The target is the ATP-dependent Clp protease adaptor ClpS from Acuticoccus, or possibly one domain of it. Its binding site combines a helical surface with the edge of a neighbouring strand, and the binder is a nanobody of 125 residues.

Target sequence: MTTDTTATPELKTATKPKAERPKLHKVLLLNDDYTPREFVVRVLKAVFRIGGETAHTIMMTAHQKGACVVSVYPAQVAETKANEANAMAQDAGHPLQFTTEPEE

Starting nanobody: QVQLVETGGGLVQAGGSLRLSCAASGRTFSTLMMAWFRQAPGTEREFVALINPDGSAYYADSVKGRFVISRDNDKNMAYLQMNSLKSEDTAIYYCGAIPIRPRGGGVYEILKLYWGQGTQVTVSS

This is the structural model for those sequences.
């Protein structure tokens, strides 16, 4: 007999989340040899509100080294920002990708 | 902490050449990425060129083929050779220094951007 409890927020297994500090996540820009550089910079400025100097530097670092940290946010915000940036790239037909991972 | 001093700016006729120098101190120069940015009146500061510790270089499209960035690690110097200058190259040119740190898995992080005070380049027609 399997447990009759569900693994989700059911009464038997439900826990009230304790107020915790938000978990921080990095947003990463992945290397991409095909997306135009000025488009990458435009996304960094528009979605992440990064100044032009920093945006160019992030783009060039990712290009040269493989991937570069864009910024750090609470996990939900990081995911939303990455999704927005990826959507802009998809709409423009570019393979540009941003990912998230825990700050640790 | 990095301190940067640009020199070599001035007035030059269109079609002419100018060489900017950037003296760096305060950290091991040979581990820094070095860059040049510029700012014309009424505009945001824009990327011009970047050079890695190993000497590999990257350029904005507007200057590719006309400008050459270089470095001398023994003298803690970065340079920007500007050829075939145009009036639209008129700007304050800023040297930048960029320490980076590997985060593992091929991921890097920019620790900080350091800037000099800038040097004026004016290209007359």
């Amino acid at each position: 007999m399997t447990t009759d409890t569900t693994a989700t927020p059911e009464l038997k297994t439900a826990t009230k989340p304790k107020a915790e500090r938000p978990k921080l996540h990095k947003v990463l820009l992945l290397n991409d040899d095909y997306t135009p550089r000025e488009f990458v910079v435009r996304v960094l400025k528009a979605v992440f509100r990064i100044g032009g100097e920093t945006a160019h530097t992030i783009m060039m670092t990712a290009h040269q080294k493989g991937a570069c940290v864009v910024s750090v946010y609470p996990a939900q915000v990081a995911e939303t920002k990455a999704n927005e940036a990826n959507a802009m790239a998809q709409d423009a037909g570019h393979p540009l990708q941003f990912t998230t991972e825990p700050e640790e | 902490q990095v301190q940067l001093v640009e020199t070599g700016g001035g007035l030059v006729q269109a079609g002419g050449s100018l060489r900017l120098s950037c003296a760096a101190s305060g950290r091991t120069f040979s581990t820094l990425m070095m860059a040049w940015f510029r700012q014309a009146p009424g505009t945001e500061r824009e990327f011009v060129a970047l050079i890695n510790p190993d000497g590999s270089a990257y350029y904005a499209d507007s200057v590719k083929g006309r400008f050459v960035i270089s470095r001398d690690n023994d003298k803690n110097m970065a340079y920007l050779q500007m050829n075939s200058l145009k009036s639209e190259d008129t700007a304050i040119y800023y040297c930048g220094a960029i320490p980076i740190r590997p985060r593992g898995g091929g991921v890097y992080e920019i620790l900080k951007l350091y800037w000099g005070q800038g040097t004026q380049v004016t290209v007359s027609s």

Every structure and binding outcome described here is computed rather than measured. Numbering runs sequentially along each chain, without an antibody scheme.

At the start, the nanobody's CDR3 pairs backbone to backbone with target Ala67 and Val69 and rests against the helix bearing Thr57 and Ile58. CDR2 lies near target Met60 and Gln64, while the framework meets Lys45, Glu53 and His56. Each design is made from the best so far, called the parent sequence.

## Design 1: G106S and Y108N

In CDR3, G106S replaces a glycine whose backbone hydrogen bonds with target Ala67. Y108N removes a tyrosine that lies against target Lys65 and pairs with the backbone of Ala67 and Val69. With these mutations, the binder likely ranks far below the parent sequence. No reliable pose emerges. Losing the aromatic ring may loosen the strand pairing, though the two effects cannot be separated.

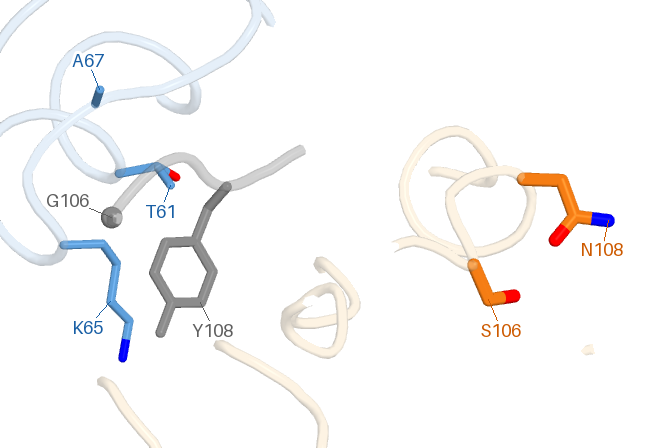
Y108N and G106S near target Thr61, Lys65 and Ala67, with old side chains gray, new ones orange and target residues blue. In every panel, a dashed line is a polar contact in that particular model; the text follows the consensus of the predictions, so the two can differ.

## Design 2: I100Y and I110L

I100Y enlarges a CDR3 residue that grazes target Lys65, and I110L reshapes one seated against target Thr57, Ile58 and Cys68. Carrying both, the binder is predicted to be impaired relative to the parent sequence. Leu110 keeps the same partners, while Tyr100 finds no lasting contact. The contacts change too little to explain the decline.

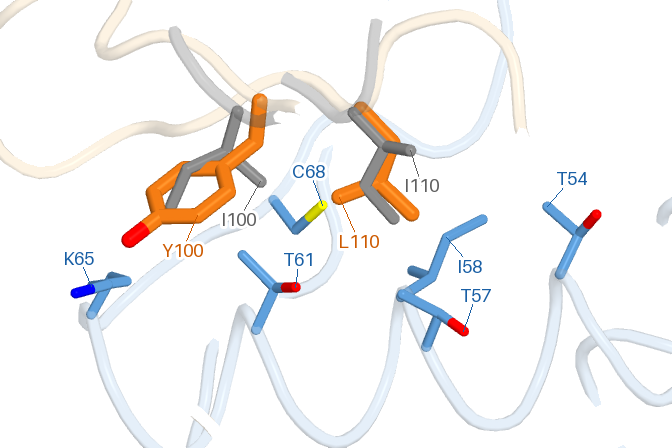
I110L and I100Y beside target Thr57, Ile58, Lys65 and Cys68.

## Design 3: G106T and E109R

G106T adds a branched side chain where CDR3 pairs with target Ala67, and E109R reverses the charge of a residue resting on target Val69. As long as both are included, the binder is expected to fall far short of the parent sequence. It cannot be placed with confidence. One possible cause is repulsion between the new arginine and nearby target Lys26.

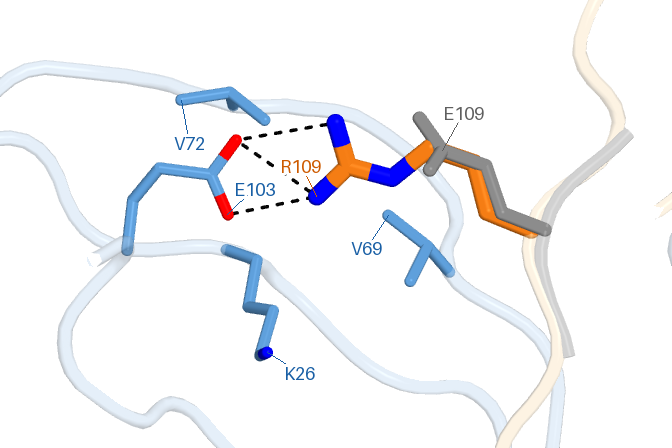
E109R among target Lys26, Val69, Val72 and Glu103.

## Design 4: I100D, Y108T and E109V

This design tries I100D and Y108T, at CDR3 residues that respectively brush and press against target Lys65, along with E109V over target Val69. Modelled binding drops sharply. The complex has no dependable arrangement, perhaps because aspartate and threonine offer less nonpolar surface to the hydrocarbon stem of that lysine.

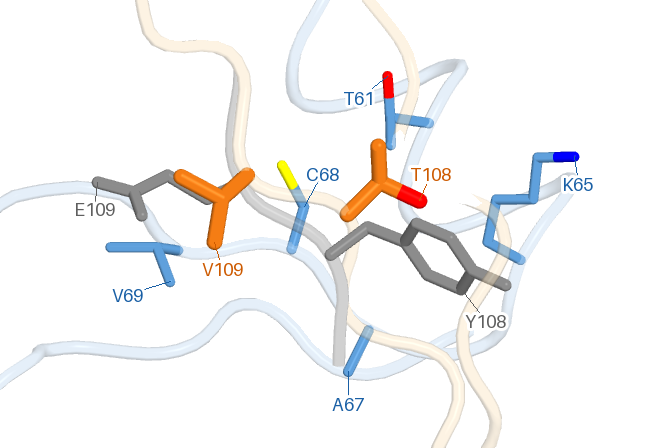
Y108T and E109V laid onto the parent's pose, near target Thr61, Lys65 and Val69.

## Design 5: M33N and I110V

M33N changes a CDR1 methionine in light contact with target Thr57 and Thr61. I110V trims the CDR3 side chain lying on target Thr57, Ile58 and Cys68. With this pair, the binder is predicted to rank above the parent sequence, and both mutations are carried forward.

Val110 now sits against target Thr57, Ile58 and Thr61, Asn33 grazes target Gln64, and binder Ile100 gains contact with Thr61. The smaller side chains may let CDR3 settle onto the helix, offsetting the loss of hydrogen bonds from binder Asn52 to target Gln64 and from binder Gly106 to target Ala67.

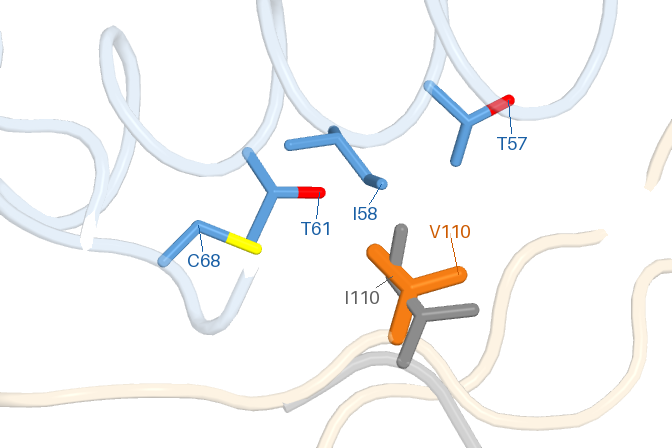
I110V beside target Thr57, Ile58, Thr61 and Cys68.

## Design 6: Y59M and V107P

Y59M alters a CDR2 residue just within reach of target Arg37, and V107P replaces the CDR3 valine nestled against target Leu28 and Ala67. Carrying these, the binder is severely impaired in predicted binding. No trustworthy pose is found. Proline restricts the backbone and could distort the stretch that pairs with the target strand.

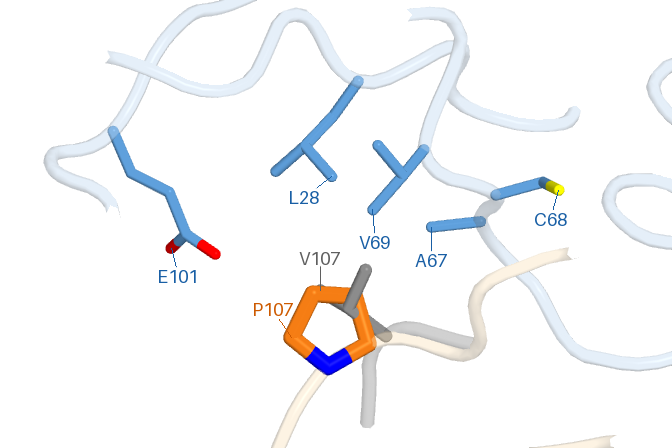
V107P near target Leu28, Ala67, Cys68 and Val69.

## Design 7: Y58Q and V110T

Y58Q removes a CDR2 ring that covers target Arg37, Met60 and His63. V110T puts a hydroxyl into the side chain facing target Thr57, Ile58 and Thr61. With both included, the binder is expected to underperform the parent sequence by a wide margin. Its placement becomes uncertain, plausibly because two packing surfaces turn more polar at once.

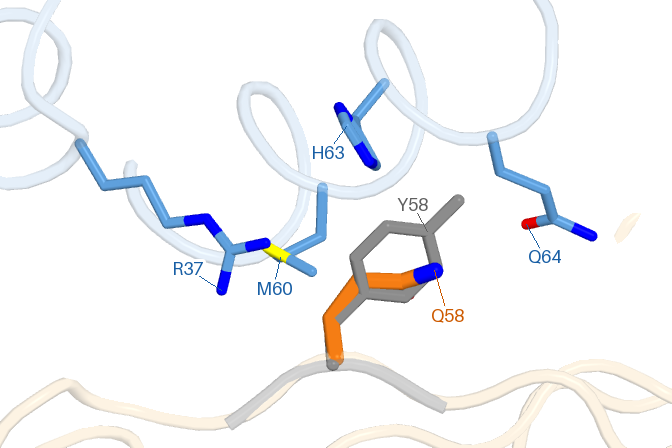
Y58Q laid onto the parent's pose, near target Arg37, Met60, His63 and Gln64.

## Design 8: Y108Q and L113N

Y108Q replaces the strand-pairing tyrosine over target Lys65, and L113N replaces a CDR3 leucine touching target Glu53. Computed binding falls steeply. The nanobody adopts a different pose, in which neither new residue holds a contact. Exchanging large, mostly nonpolar side chains for amides may remove support for the original orientation.

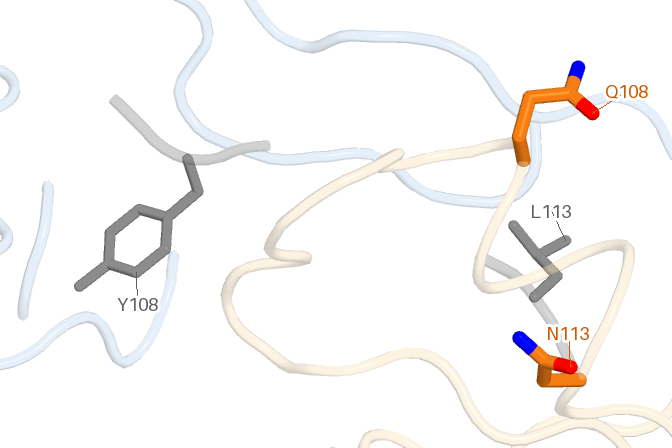
Y108Q and L113N, with the parent laid onto the variant's pose and no target residues drawn.

## Design 9: P99R, I100L and G106R

Within CDR3, P99R changes a residue with no stable target contact, I100L one lying on target Thr61 and Lys65, and G106R one that now only skims target Lys65 and Ala67. With all three, the binder ranks above the parent sequence in the prediction, and this becomes the new parent.

Arg106 restores the backbone hydrogen bond to target Ala67, although binder Val107 stops packing there. Leu100 stays on target Thr61, and Arg99 has no steady partner. Better strand pairing may contribute, but no mutation can be credited individually.

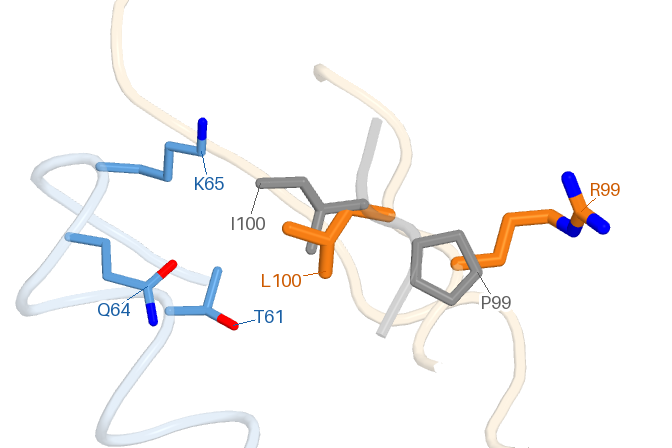
I100L and P99R with target Thr61, Gln64 and Lys65.

## Design 10: R103K and V107W

R103K swaps a CDR3 arginine that forms a salt bridge with target Glu103 while lying near the like charge of target Lys26. V107W enlarges the valine on target Leu28. Carrying both, the binder is predicted to bind much less well than the parent sequence. No convincing complex forms. Lysine preserves the charge, so crowding by tryptophan seems the likelier cause.

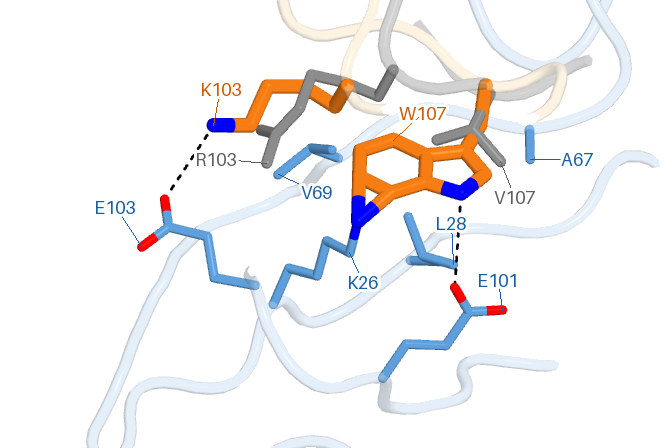
V107W and R103K near target Lys26, Leu28, Val69 and Glu103.

## Design 11: N52D and V107N

N52D adds a charge to a CDR2 residue that lightly touches target Gln64, and V107N changes the valine against target Leu28. As long as both are present, the binder is expected to trail the parent sequence badly. Its pose is unresolved. Asparagine is probably a poor partner for leucine, though the aspartate may also matter.

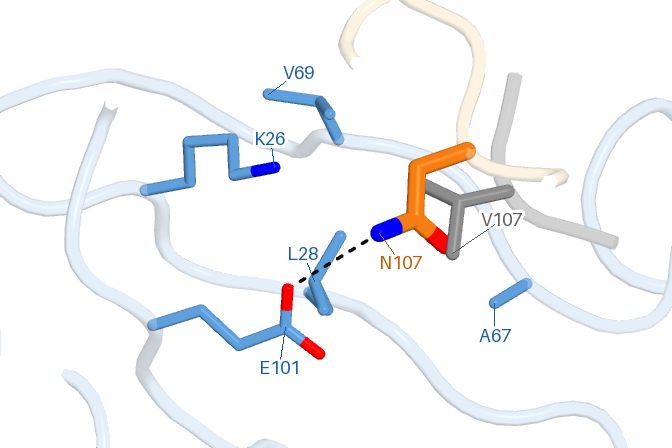
V107N beside target Leu28, Ala67 and Val69.

## Design 12: P53D and L113I

This design tries P53D, at a CDR2 position without lasting target contact, and L113I, at a leucine now resting on target Thr54. Modelled binding rises, and both mutations join the parent sequence.

Ile113 lies against target Thr57, while binder Asp53 makes no steady contact. Elsewhere, framework Asp61 gains a salt bridge with target Arg37, and binder Tyr58 loses its packing on target Gln64. A small shift in seating may favor the new charge pair, and either mutation could be responsible.

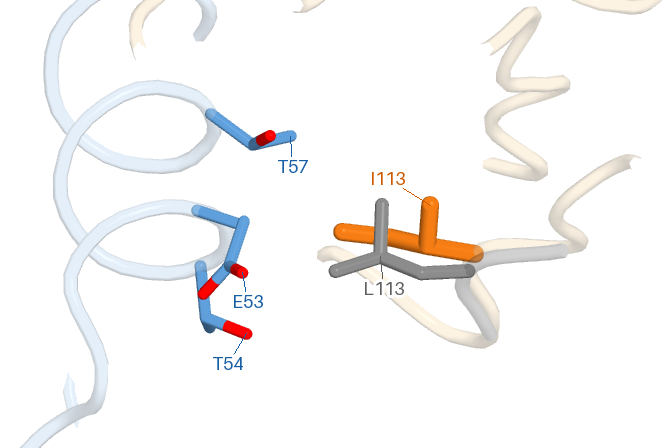
L113I beside target Glu53, Thr54 and Thr57.

## Design 13: R103P and R106Y

R103P removes the arginine bridging to target Glu103 near Lys26. R106Y replaces the one that lies on target Gly66 and pairs with Ala67. With these mutations, the binder likely ranks far below the parent sequence.

Neither new residue keeps a stable contact. Binder Val107 gains packing on target Ala67 and Cys68, but binder Tyr108 loses its backbone bond to Ala67, and the salt bridge to target Arg37 disappears. Proline may bend the loop in a way that frays the strand pairing.

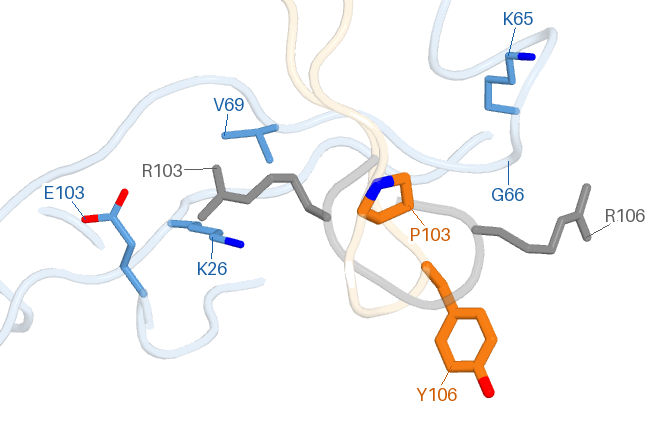
R106Y and R103P near target Lys26, Lys65, Gly66 and Glu103.

## Design 14: L100Q and Y108Q

L100Q changes the leucine on target Thr61 and Lys65, and Y108Q changes the strand-pairing tyrosine that shares Lys65. Carrying both glutamines, the binder is greatly impaired in computed binding.

Gln108 retains the backbone bonds and rests on target Thr61 and Lys65, which Gln100 only brushes. Binder Val110 leaves target Ile58, and the bridge to target Arg37 is lost. This suggests that strand pairing needs nonpolar packing around it.

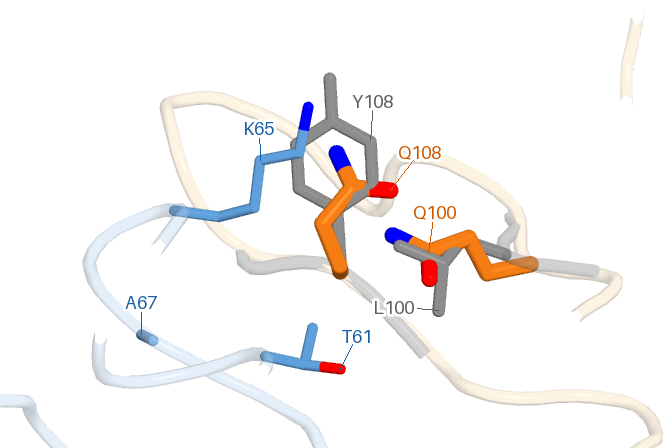
Y108Q and L100Q beside target Thr61, Lys65 and Ala67.

## Design 15: Y108G and I113K

Y108G strips away the side chain over target Lys65, and I113K places a charge where isoleucine meets target Thr57. With both included, the binder is expected to underperform the parent sequence heavily. It has no reliable placement. Glycine may make the paired segment too flexible, while lysine could be costly to bury against the helix.

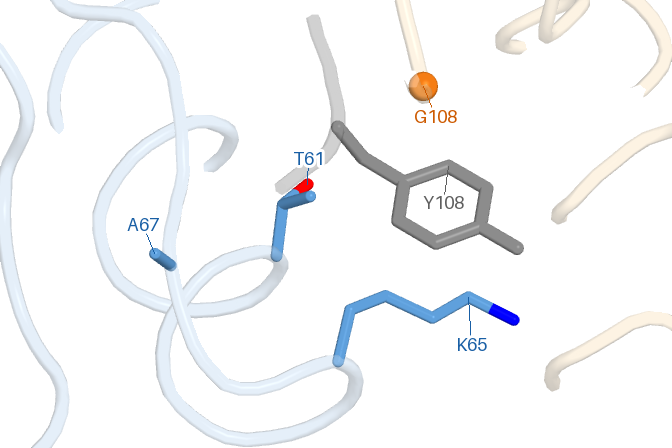
Y108G laid onto the parent's pose, near target Thr61, Lys65 and Ala67.

## Design 16: N52S, D53L and R106Y

N52S shortens a residue that now hydrogen bonds to target Gln64, D53L changes one with no steady partner, and R106Y replaces the arginine at target Gly66 and Ala67. Predicted binding drops.

Ser52 only grazes target Gln64, Leu53 finds no lasting contact, and Tyr106 keeps the backbone bond to target Ala67 without packing on Gly66. Losing the hydrogen bond to Gln64, along with the bridge to target Arg37, may account for the decline.

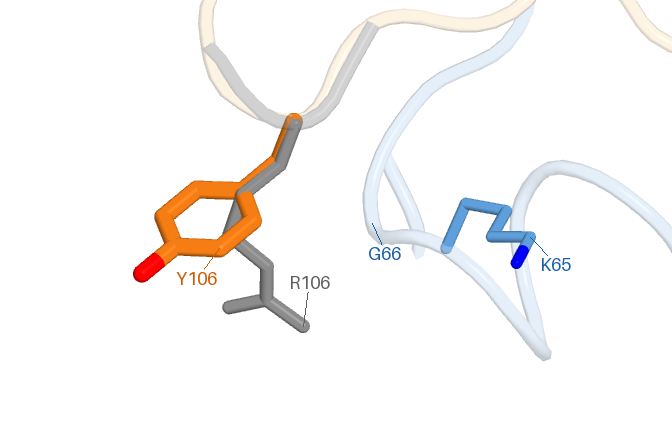
R106Y beside target Lys65 and Gly66.

## Design 17: L100H and R103L

L100H replaces the leucine against target Thr61 and Lys65, and R103L neutralizes the residue near target Lys26 and Glu103. With these, the binder is predicted to rank far below the parent sequence.

Leu103 rests on target Lys26 but cannot form the salt bridge, and His100 merely skims target Gln64 and Lys65. Binder Asp53 gains a bridge to Lys65, while the bridge to target Arg37 and binder Val110's contact with target Ile58 are lost. These losses apparently outweigh any relief from charge repulsion.

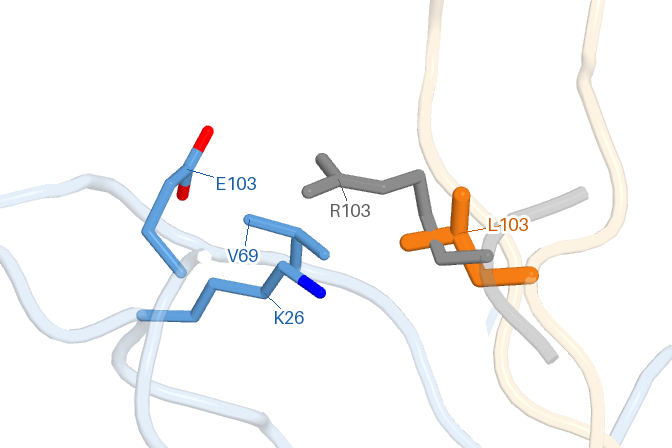
R103L near target Lys26, Val69 and Glu103.

## Design 18: Y58V and E109V

Y58V removes a tyrosine that hydrogen bonds to target Arg37 and lies across it and Met60. E109V removes the charge over target Val69. Carrying both, the binder is predicted to be far weaker than the parent sequence.

Val109 still touches target Val69. Val58 meets target Met60 and Gln64 but not Arg37, which also loses its bridge with binder Asp61. Releasing that arginine is a plausible cause, and a new bridge from binder Asp53 to target Lys65 does not appear to compensate.

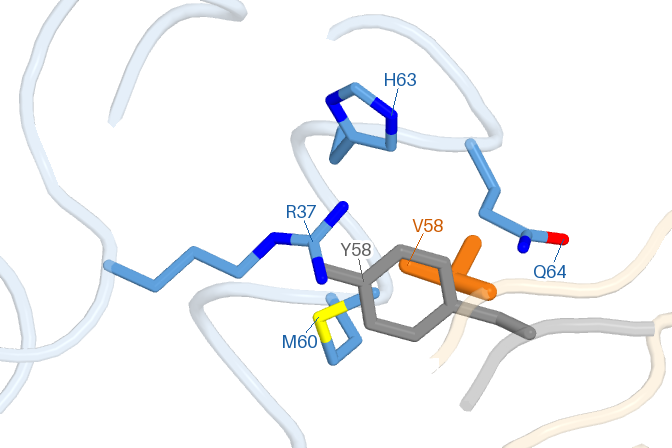
Y58V beside target Arg37, Met60, His63 and Gln64.

## The resulting nanobody

Design 12 is the best overall, with predicted binding far better than that of the starting nanobody. It carries M33N, P53D, P99R, I100L, G106R, I110V and L113I, and its interface is modelled with confidence.

Final sequence: QVQLVETGGGLVQAGGSLRLSCAASGRTFSTLNMAWFRQAPGTEREFVALINDDGSAYYADSVKGRFVISRDNDKNMAYLQMNSLKSEDTAIYYCGAIRLRPRGGRVYEVLKIYWGQGTQVTVSS

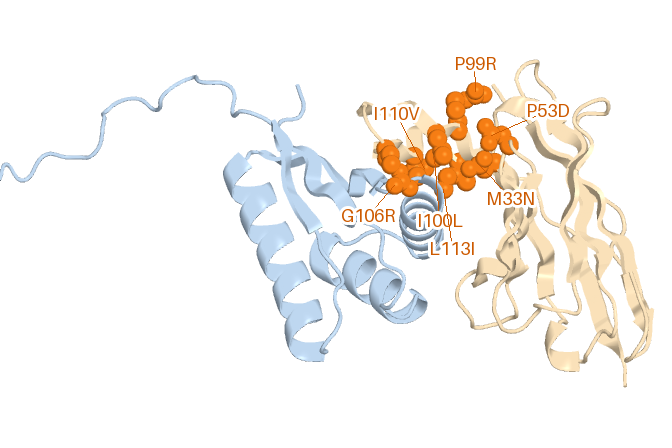
The whole final complex, with the target pale blue, the binder pale orange and side chains that differ from the start as orange spheres.

## What the target asks of a binder

Because mutations always come in groups here, preferences at single positions are inferences. The predictions favor a CDR3 whose positions 106 and 108 pair with the target strand at Ala67 and Val69. Along this stretch they favor binder Arg106 over target Gly66, compact nonpolar Val107 on target Leu28, aromatic Tyr108 on target Lys65, and Glu109 over target Val69. Against the target helix at Thr57, Ile58 and Thr61, they favor the binder's aliphatic Ile98, Leu100, Val110 and Ile113.

Around this core, the favored polar contacts join binder Tyr58 and Asp61 to target Arg37, binder Asn52 to target Gln64, and binder Arg103 to target Glu103. Framework Phe37, Glu44, Arg45, Phe47 and Trp115 cover the target patch at Lys45, Glu53 and His56, though no design tests them.

The predictions argue against proline, bulk or polarity at binder position 107, against losing the rings at 58 and 108, and against polar replacements at 100, 110 and 113. They also favor leaving binder Arg103 and Glu109 in place.